User: Which surface of the target does this nanobody cover? The target is a BRCT domain-containing protein from Enterococcus, possibly just one domain of it.

Target: MNFFVWLLNQSFLMFIRLVQNRGDFYVRKEREFVVFTGSLSSMTRKRAQALVTGVGWNVQHAVTKQTTLLVVGYRQTKLTDPLDQSRKKLTALALKCEGQKLQLISEKEFLLKIKESIDQLYQNVI

Starting nanobody: QVQLQESGGGLVQAGGSLRLSCAASGNTFLLQFMGWYRQAPGKEREFVAAISDDGNTHYADSVKGRFTISRDNAKNTVYLQMNSLKPEDTAVYYCASLIGDYWGQGTQVTVSS

Co-folded model of the target and the binder:
């Protein structure tokens, strides 16, 4: 094997690492951990959760120390929903106040974040 | 959009009291969770107290038992009653709407020894 063939192999290995890094970038590490509380005016919770998964984020059903977004919808008077919504809000407030990087956002802000994520994917298309 | 304006700051001797007010206007949905933060010179902004529209409250450990947060939903106004003030309570106090992270301009509280 001559020196030029060896050098081409090294360049190929560097390209493979760059492609792998771009793959990690395009797939993106799971950035947001999203909890919903209350009802959304534009779509069902199931459809909103599908958008979260679709942009590479994670759905959570309870607020935890990993949660990054709590999407606050309007209040419902269903028996189970009012208690669950209050608990999620209080837990998120406590964690945010203790320094967790957690945002409480409206439905519009949620949709804007989804739009921004899709715009980023669009810009990354080769 | 919301606008928040704090008032009631000033100079007070240790052991004294102050009452801060935060007049809020704008989208009332964004006013569901309101709070007070403070920032002393050279320190990071820290949480003080928060209140939900249904009256649930949360306090930093450093102010529990001395500070009381309350709200008047008819006036869209949030209050912070500060009792038994200490020199370490000296800071700029900020009103906040916690949905969307809106902030007021702050009001200075200075506690002399």
């Amino acid at each position: 094997m001559n020196f030029f063939v060896w050098l081409l192999n090294q360049s190929f290995l560097m390209f493979i690492r760059l492609v792998q890094n771009r793959g990690d970038f395009y797939v993106r590490k799971e950035r947001e951990f999203v909890v919903f509380t209350g009802s959304l005016s534009s779509m069902t919770r199931k459809r909103a959760q599908a958008l979260v998964t679709g942009v590479g984020w994670n759905v959570q059903h309870a607020v935890t120390k990993q949660t990054t977004l709590l999407v606050v919808g309007y209040r419902q008077t269903k028996l189970t929903d009012p208690l669950d919504q209050s608990r999620k809000k209080l837990t998120a407030l406590a964690l945010k106040c203790e320094g967790q990087k957690l945002q409480l956002i409206s439905e519009k802000e949620f949709l804007l974040k989804i739009k921004e994520s899709i715009d980023q994917l669009y810009q990354n298309v080769i | 959009q919301v606008q928040l304006q704090e008032s009631g700051g000033g100079l007070v001797q240790a052991g004294g009291s102050l009452r801060l007010s935060c007049a809020a206007s704008g989208n009332t949905f964004l006013l569901q969770f309101m709070g007070w933060y403070r920032q002393a010179p050279g320190k990071e902004r820290e949480f003080v107290a928060a209140i939900s529209d249904d009256g649930n409250t949360h306090y930093a450990d450093s102010v529990k038992g001395r500070f009381t947060i309350s709200r008047d939903n008819a006036k869209n106004t949030v209050y912070l009653q500060m009792n038994s003030l200490k020199p370490e309570d000296t800071a700029v106090y900020y009103c906040a709407s916690l949905i969307g992270d809106y902030w007021g301009q702050g009001t200075q509280v200075t506690v002399s020894s």

Model: It covers a helical face bearing the target's Lys89, Leu90, Leu93, Lys96 and Cys97, neighbouring strands with Val72, Leu104 and Ile105, and a loop with Arg75. The patch mixes hydrophobic side chains with positive charges. Structures and outcomes here all come from computer prediction, with nothing measured in a lab. Numbering is sequential along each chain, not by an antibody scheme.

User: Compare each step with the best design so far, beginning with Q32R. The binder's Gln32, in CDR1, hydrogen-bonds to the target's Lys89.

Model: The modelled interface is essentially unchanged, so the starting design stays. Arg32 hydrogen-bonds to the target's backbone at Gly73 and Tyr74, and the binder's Asp53 and Asp54 gain polar contacts. But the arginine also puts positive charge near Lys89, which may cancel those gains.

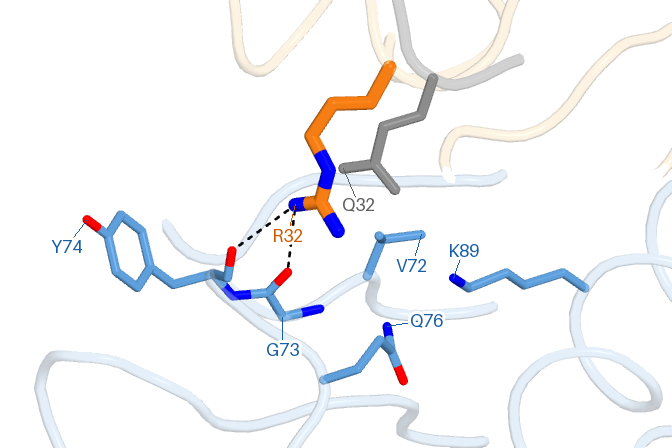
Q32R beside the target's Gly73, Tyr74 and Lys89, with the old side chain gray, the new one orange and target residues blue. Only one of the repeated predictions is pictured each time, with dashes for its possible hydrogen bonds; the text follows the consensus of the predictions, so the two can differ.

User: What about N56V? Asn56, in the binder's CDR2, rests against the target's Leu90.

Model: Predicted stability holds level, and the mutation is not kept. Valine rests on the same leucine, while the binder's Asp53 gains a salt bridge to the target's Lys89. A more hydrophobic side chain apparently adds little here.

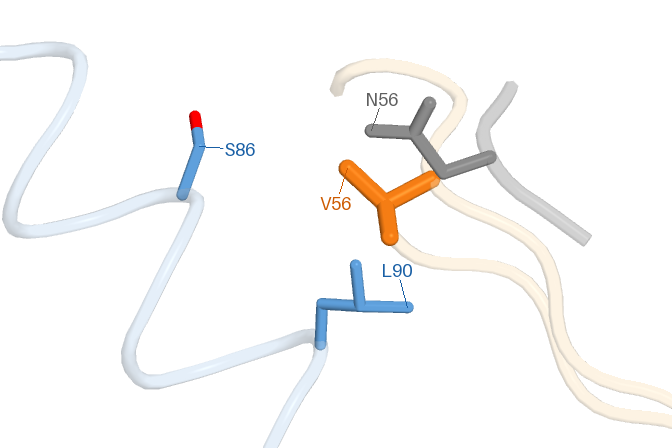
N56V with the target's Ser86 and Leu90.

User: And F33Q? The binder's Phe33, in CDR1, lies against the target's Lys89 and Leu104.

Model: This is predicted to destabilize the complex, so Phe33 stays. The variant has no reliable placement on the target, leaving no new contacts to describe. A flexible, polar glutamine probably cannot replace a ring that covers leucine and the hydrocarbon stem of lysine.

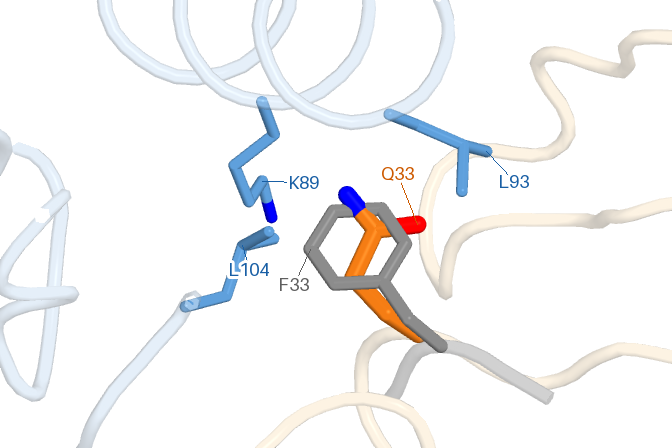
F33Q with the target's Lys89, Leu93 and Leu104.

User: What does S52D do? Ser52, in the binder's CDR2, has no consistent contact with the target.

Model: The modelled interface improves greatly, making this the best design so far. Asp52 hydrogen-bonds to the target's Ser86, as does the binder's Asn56. The binder's Phe33 and Phe47 gain contact with the target's Leu90 and Leu93 respectively, although its Ala50 and Ile99 give up some packing. A compact polar group reaching slightly farther than serine may seat the binder better against the helix.

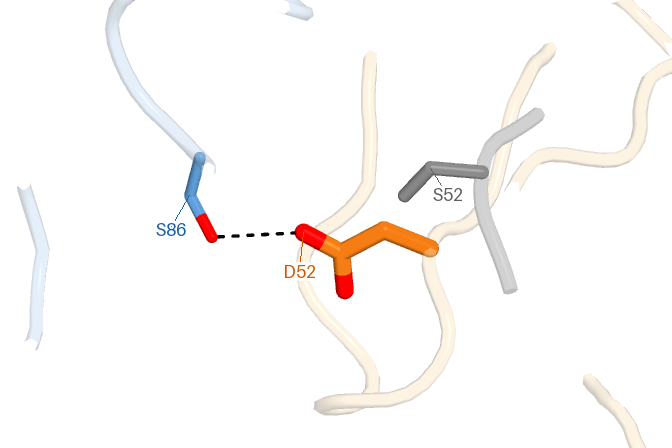
S52D with the target's Ser86.

User: With Asp52 in place, how does A50G fare? The binder's Ala50 only grazes the target's Leu93.

Model: The modelled interface deteriorates, and alanine is retained. Glycine still grazes Leu93, and the binder's His58 gains packing, but its Asp52 and Asn56 lose their hydrogen bonds to the target's Ser86, and its Phe33 leaves Leu90. Since glycine frees the backbone, the alanine may matter mainly by holding CDR2 in shape.

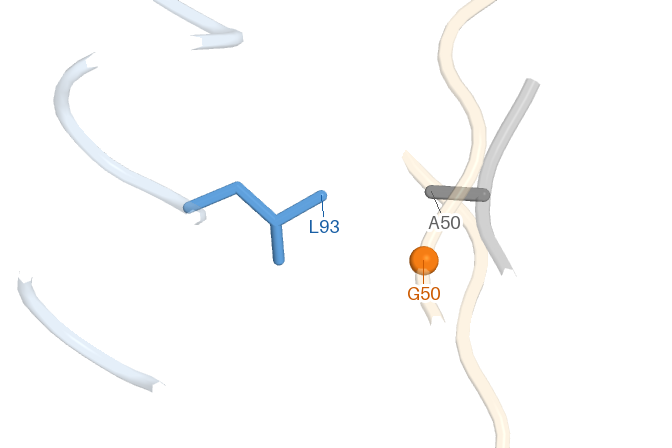
A50G with the target's Leu93.

User: What happens with D52F, replacing the binder's aspartate that hydrogen-bonds to the target's Ser86?

Model: It is predicted to destabilize the complex severely, so Asp52 remains. The ring lies against the target's Lys89 and Leu90, but the binder's Phe33 loses Leu90, and neither position 52 nor Asn56 bonds to Ser86. The bulky ring probably gains its contacts at its neighbours' expense.

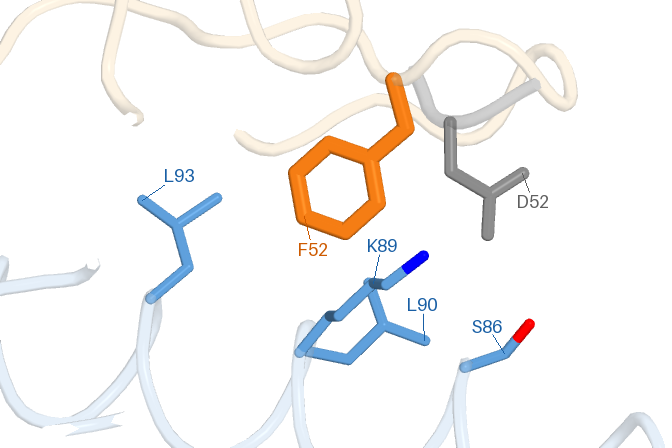
D52F with the target's Ser86, Lys89, Leu90 and Leu93.

User: How about F29V? Phe29, in the binder's CDR1, currently sits on the target's Gly73, Tyr74 and Ser106.

Model: This mutation is predicted to stabilize the complex and joins S52D in the best design so far. Val29 contacts the target's Val72, Gly73 and Tyr74, and the binder's Ile99 regains the target's Leu104. The smaller hydrophobic side chain may fit this loop more closely and let CDR3 settle nearby.

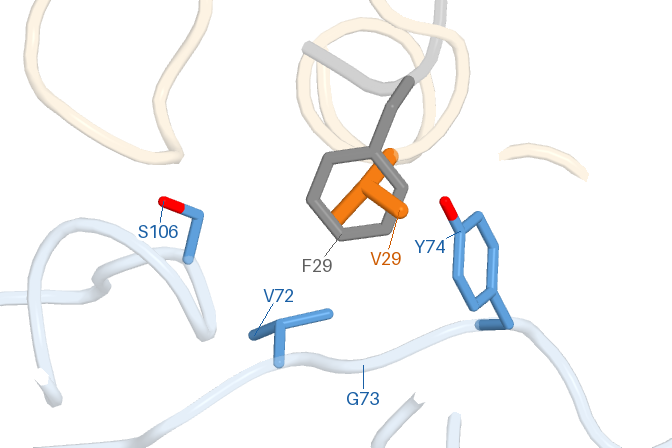
F29V with the target's Val72, Gly73, Tyr74 and Ser106.

User: And D53G? The binder's Asp53 leans on the target's Arg75 and forms salt bridges with it and Lys89.

Model: The modelled interface deteriorates, so the aspartate stays. Glycine makes no lasting contact, the binder's Asp54 loses its hydrogen bond to the target's Ser86, and the binder's Val29 and Ile99 shed some packing. Losing an acid beside these positive charges is the likely cause, perhaps along with a looser loop.

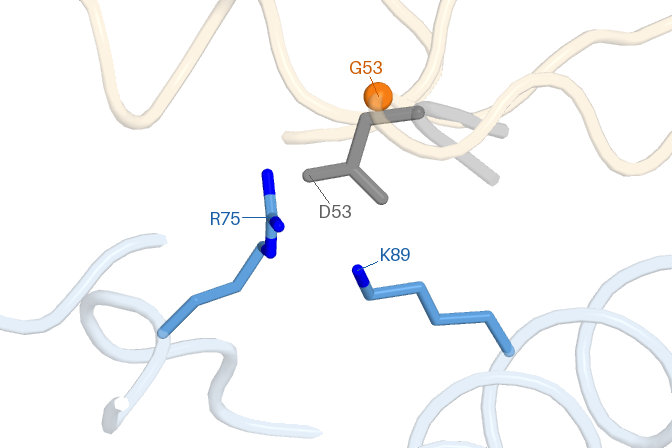
D53G with the target's Arg75 and Lys89.

User: What does I99W do? Ile99, in the binder's CDR3, nestles against the target's Val72, Leu104, Ile105 and Ser106.

Model: It is predicted to destabilize the complex greatly and is dropped. No dependable binding arrangement emerges. Tryptophan is hydrophobic too, but its broad, rigid rings may not match a site that suits isoleucine's shape.

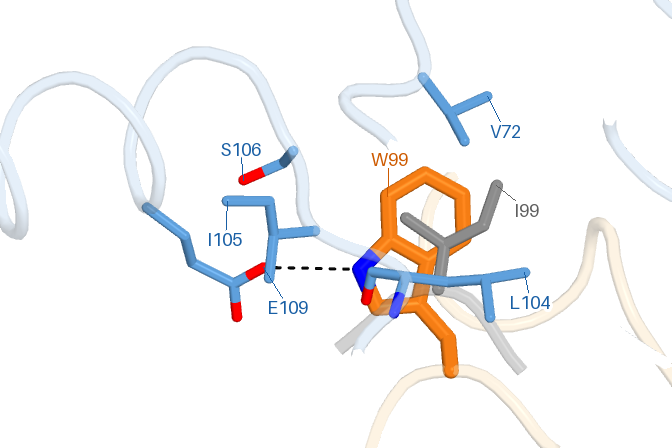
I99W with the target's Val72, Leu104, Ile105 and Ser106.

User: What about F33G? The binder's Phe33 now touches the target's Lys89, Leu90, Leu93 and Leu104.

Model: The modelled interface deteriorates sharply, and Phe33 is kept. Glycine has no steady contact, the binder's Phe47 and His58 lose the target's Leu93, and its Asp52 loses Ser86. Together with the glutamine result, this suggests the ring is a hydrophobic anchor that supports surrounding contacts.

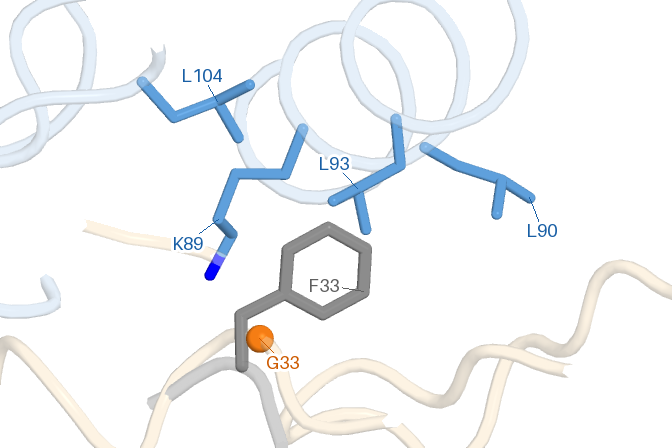
F33G with the target's Lys89, Leu90, Leu93 and Leu104.

User: How does G100R fare? The backbone of the binder's Gly100 hydrogen-bonds to the backbone of the target's Leu104.

Model: The prediction is a less stable complex, so glycine stays. Arg100 keeps that backbone bond and adds a salt bridge to the target's Glu109, so the contacts do not explain the decline. Possibly this turn of CDR3 needs a backbone shape that comes easily only to glycine.

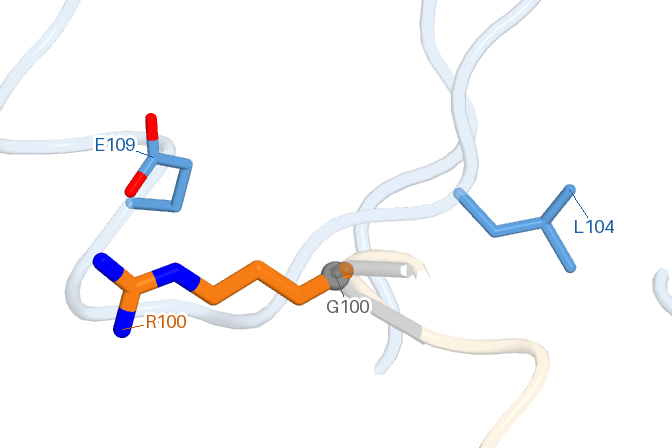
G100R with the target's Leu104 and Glu109.

User: And D52N, swapping the binder's acid that bonds to the target's Ser86 for an amide?

Model: The modelled interface is about as good as before, and Asp52 carries on. Asn52 only brushes the target's Lys89, Leu90 and Leu93. The Ser86 bonds from binder positions 52 and 56 disappear along with some aromatic packing, while the binder's His58 and Leu98 gain contacts farther along the helix. Neither the charge nor the Ser86 bond seems essential, so compact size and polarity may be what count.

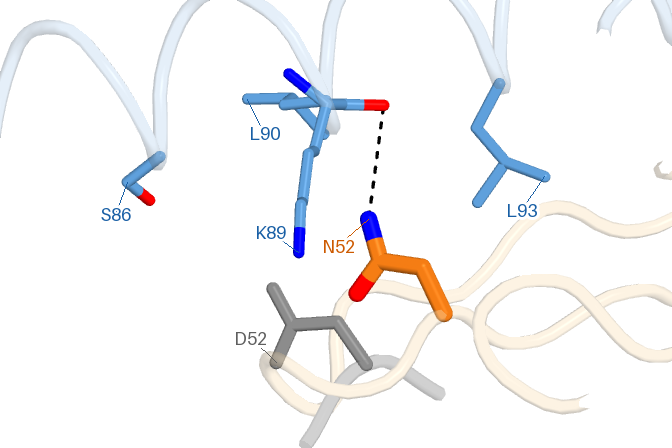
D52N with the target's Ser86, Lys89, Leu90 and Leu93.

User: What happens with H58L? His58, in the binder's CDR2, lies on the target's Leu93 and Ala94.

Model: Predicted stability hardly moves, and histidine remains. Leucine covers the same residues, though the binder's Ile99 loses the target's Leu104. Either side chain seems able to supply the packing here.

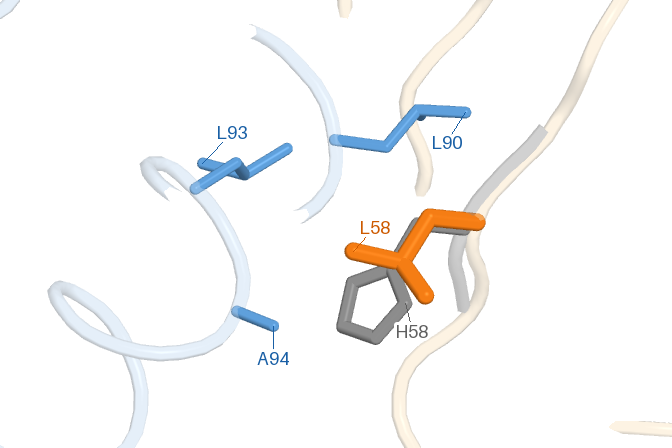
H58L with the target's Leu90, Leu93 and Ala94.

User: How about I99L, at the binder's isoleucine that meets the target's Val72, Leu104, Ile105 and Ser106?

Model: The modelled interface deteriorates greatly, so Ile99 stays. Leucine keeps those contacts except Ser106. Elsewhere, the binder's Val29, Gln32 and Asp53 lose their respective links to the target's Gly73, Lys89 and Arg75. Leucine is the same size but branches farther from the backbone, so a change in shape alone may shift the whole binder.

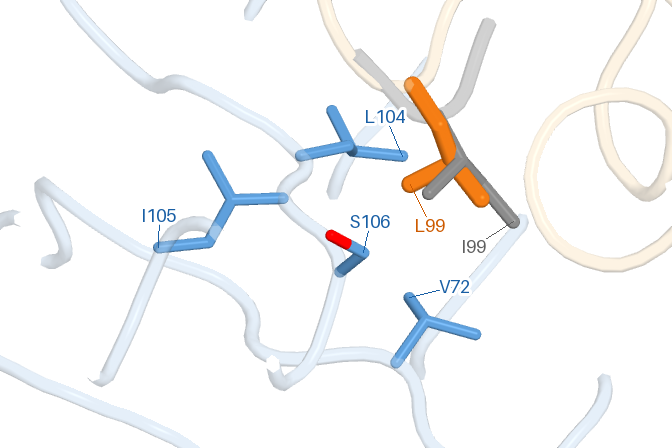
I99L with the target's Val72, Leu104, Ile105 and Ser106.

User: And I99H, replacing that same binder isoleucine against the target's strands?

Model: A large destabilization is predicted, and the mutation is discarded. The variant's position on the target is too uncertain to read contacts from. Histidine is flat and polar, and taken with tryptophan and leucine, it suggests this site wants isoleucine's particular branched, hydrophobic shape.

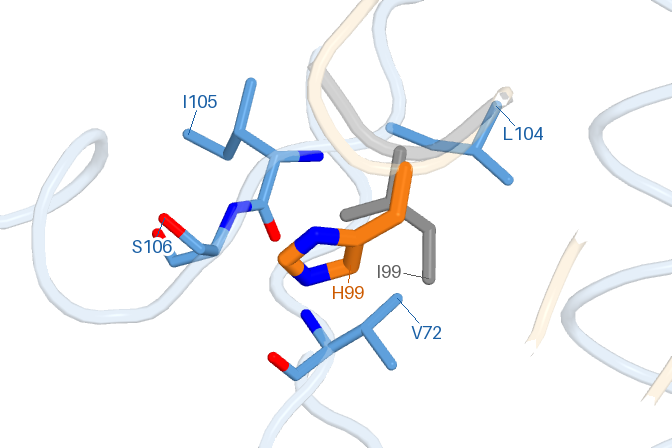
I99H laid onto the earlier design's pose, with the target's Val72, Leu104, Ile105 and Ser106.

User: What does L98I do? Leu98, in the binder's CDR3, touches the target's Leu93.

Model: It is predicted to be neutral, leaving Leu98 in place. Isoleucine touches the same target residue. Branching seems to matter much less here than at the binder's neighbouring position 99.

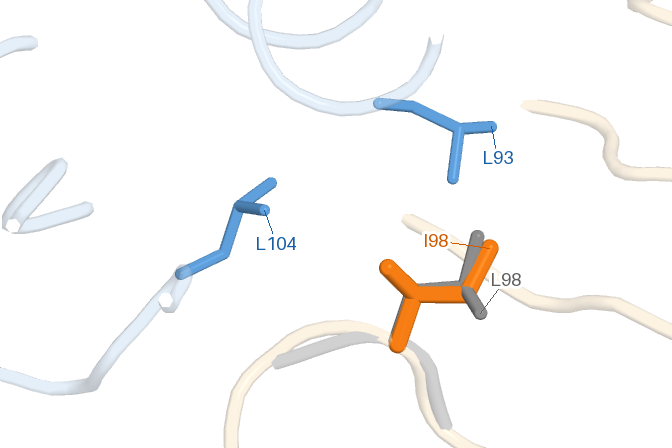
L98I with the target's Leu93 and Leu104.

User: How does N56S fare? The binder's Asn56 now hydrogen-bonds to the target's Ser86 and rests on Leu90.

Model: The modelled interface improves, and the mutation joins F29V+S52D as the best design so far. Ser56 makes only glancing contact with those residues, but the binder's Asp52 now lies against the target's Lys89 and forms salt bridges with it and Arg75. The binder's Asp53 gives up Lys89, and its His58 and Ile99 lose some packing. The benefit is probably indirect, with the smaller serine giving Asp52 room to reach the positive charges.

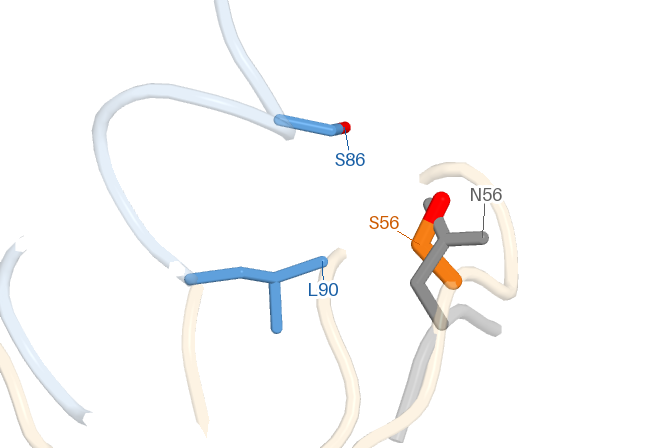
N56S with the target's Ser86 and Leu90.

User: What about D101Q? Asp101, in the binder's CDR3, forms a salt bridge with the target's Lys96.

Model: The complex is predicted to be about equally stable, so Asp101 stays. Glutamine hydrogen-bonds to the same lysine, suggesting that a neutral polar partner is enough.

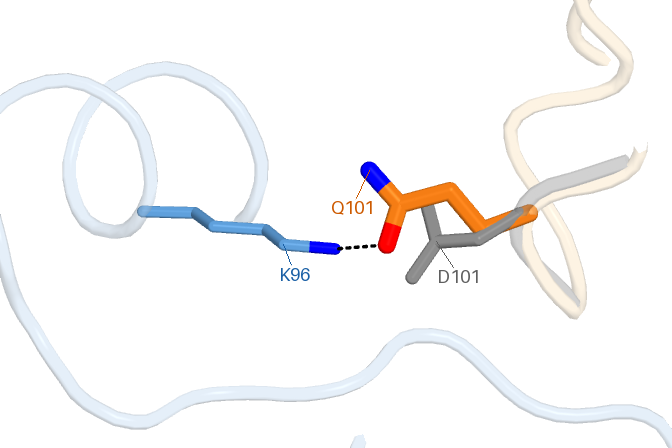
D101Q with the target's Lys96.

User: Which design is best overall?

Model: It is F29V+S52D+N56S, whose modelled interface is confidently placed and greatly improved over the start.

Final nanobody: QVQLQESGGGLVQAGGSLRLSCAASGNTVLLQFMGWYRQAPGKEREFVAAIDDDGSTHYADSVKGRFTISRDNAKNTVYLQMNSLKPEDTAVYYCASLIGDYWGQGTQVTVSS

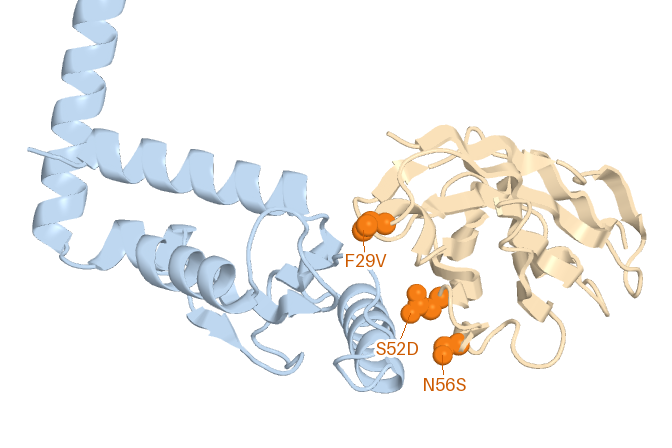
The whole final complex, with the target pale blue, the binder pale orange and side chains that differ from the start as orange spheres.

User: So what does this target want from a binder?

Model: The predictions favor firm hydrophobic anchors. The binder's Phe33 covers the target's Lys89, Leu90, Leu93 and Leu104, with framework Phe47 alongside on Leu93 and Cys97. The binder's Ile99 fits against the target's Val72, Ile105 and Ser106, where even leucine is a poor substitute, and its Gly100 pairs with the backbone of the target's Leu104.

Around those anchors, they favor compact side chains on the binder: valine at 29, serine at 56, and aspartates at 52 and 53 facing the target's Arg75 and Lys89. Asparagine also serves at 52, though that comparison comes before Ser56 is present. Binder positions 32, 58, 98 and 101 tolerate the substitutions tried.

They disfavor glycine at binder positions 33, 50 and 53, glutamine at 33, a bulky ring at 52, arginine at 100, and every replacement tried for Ile99.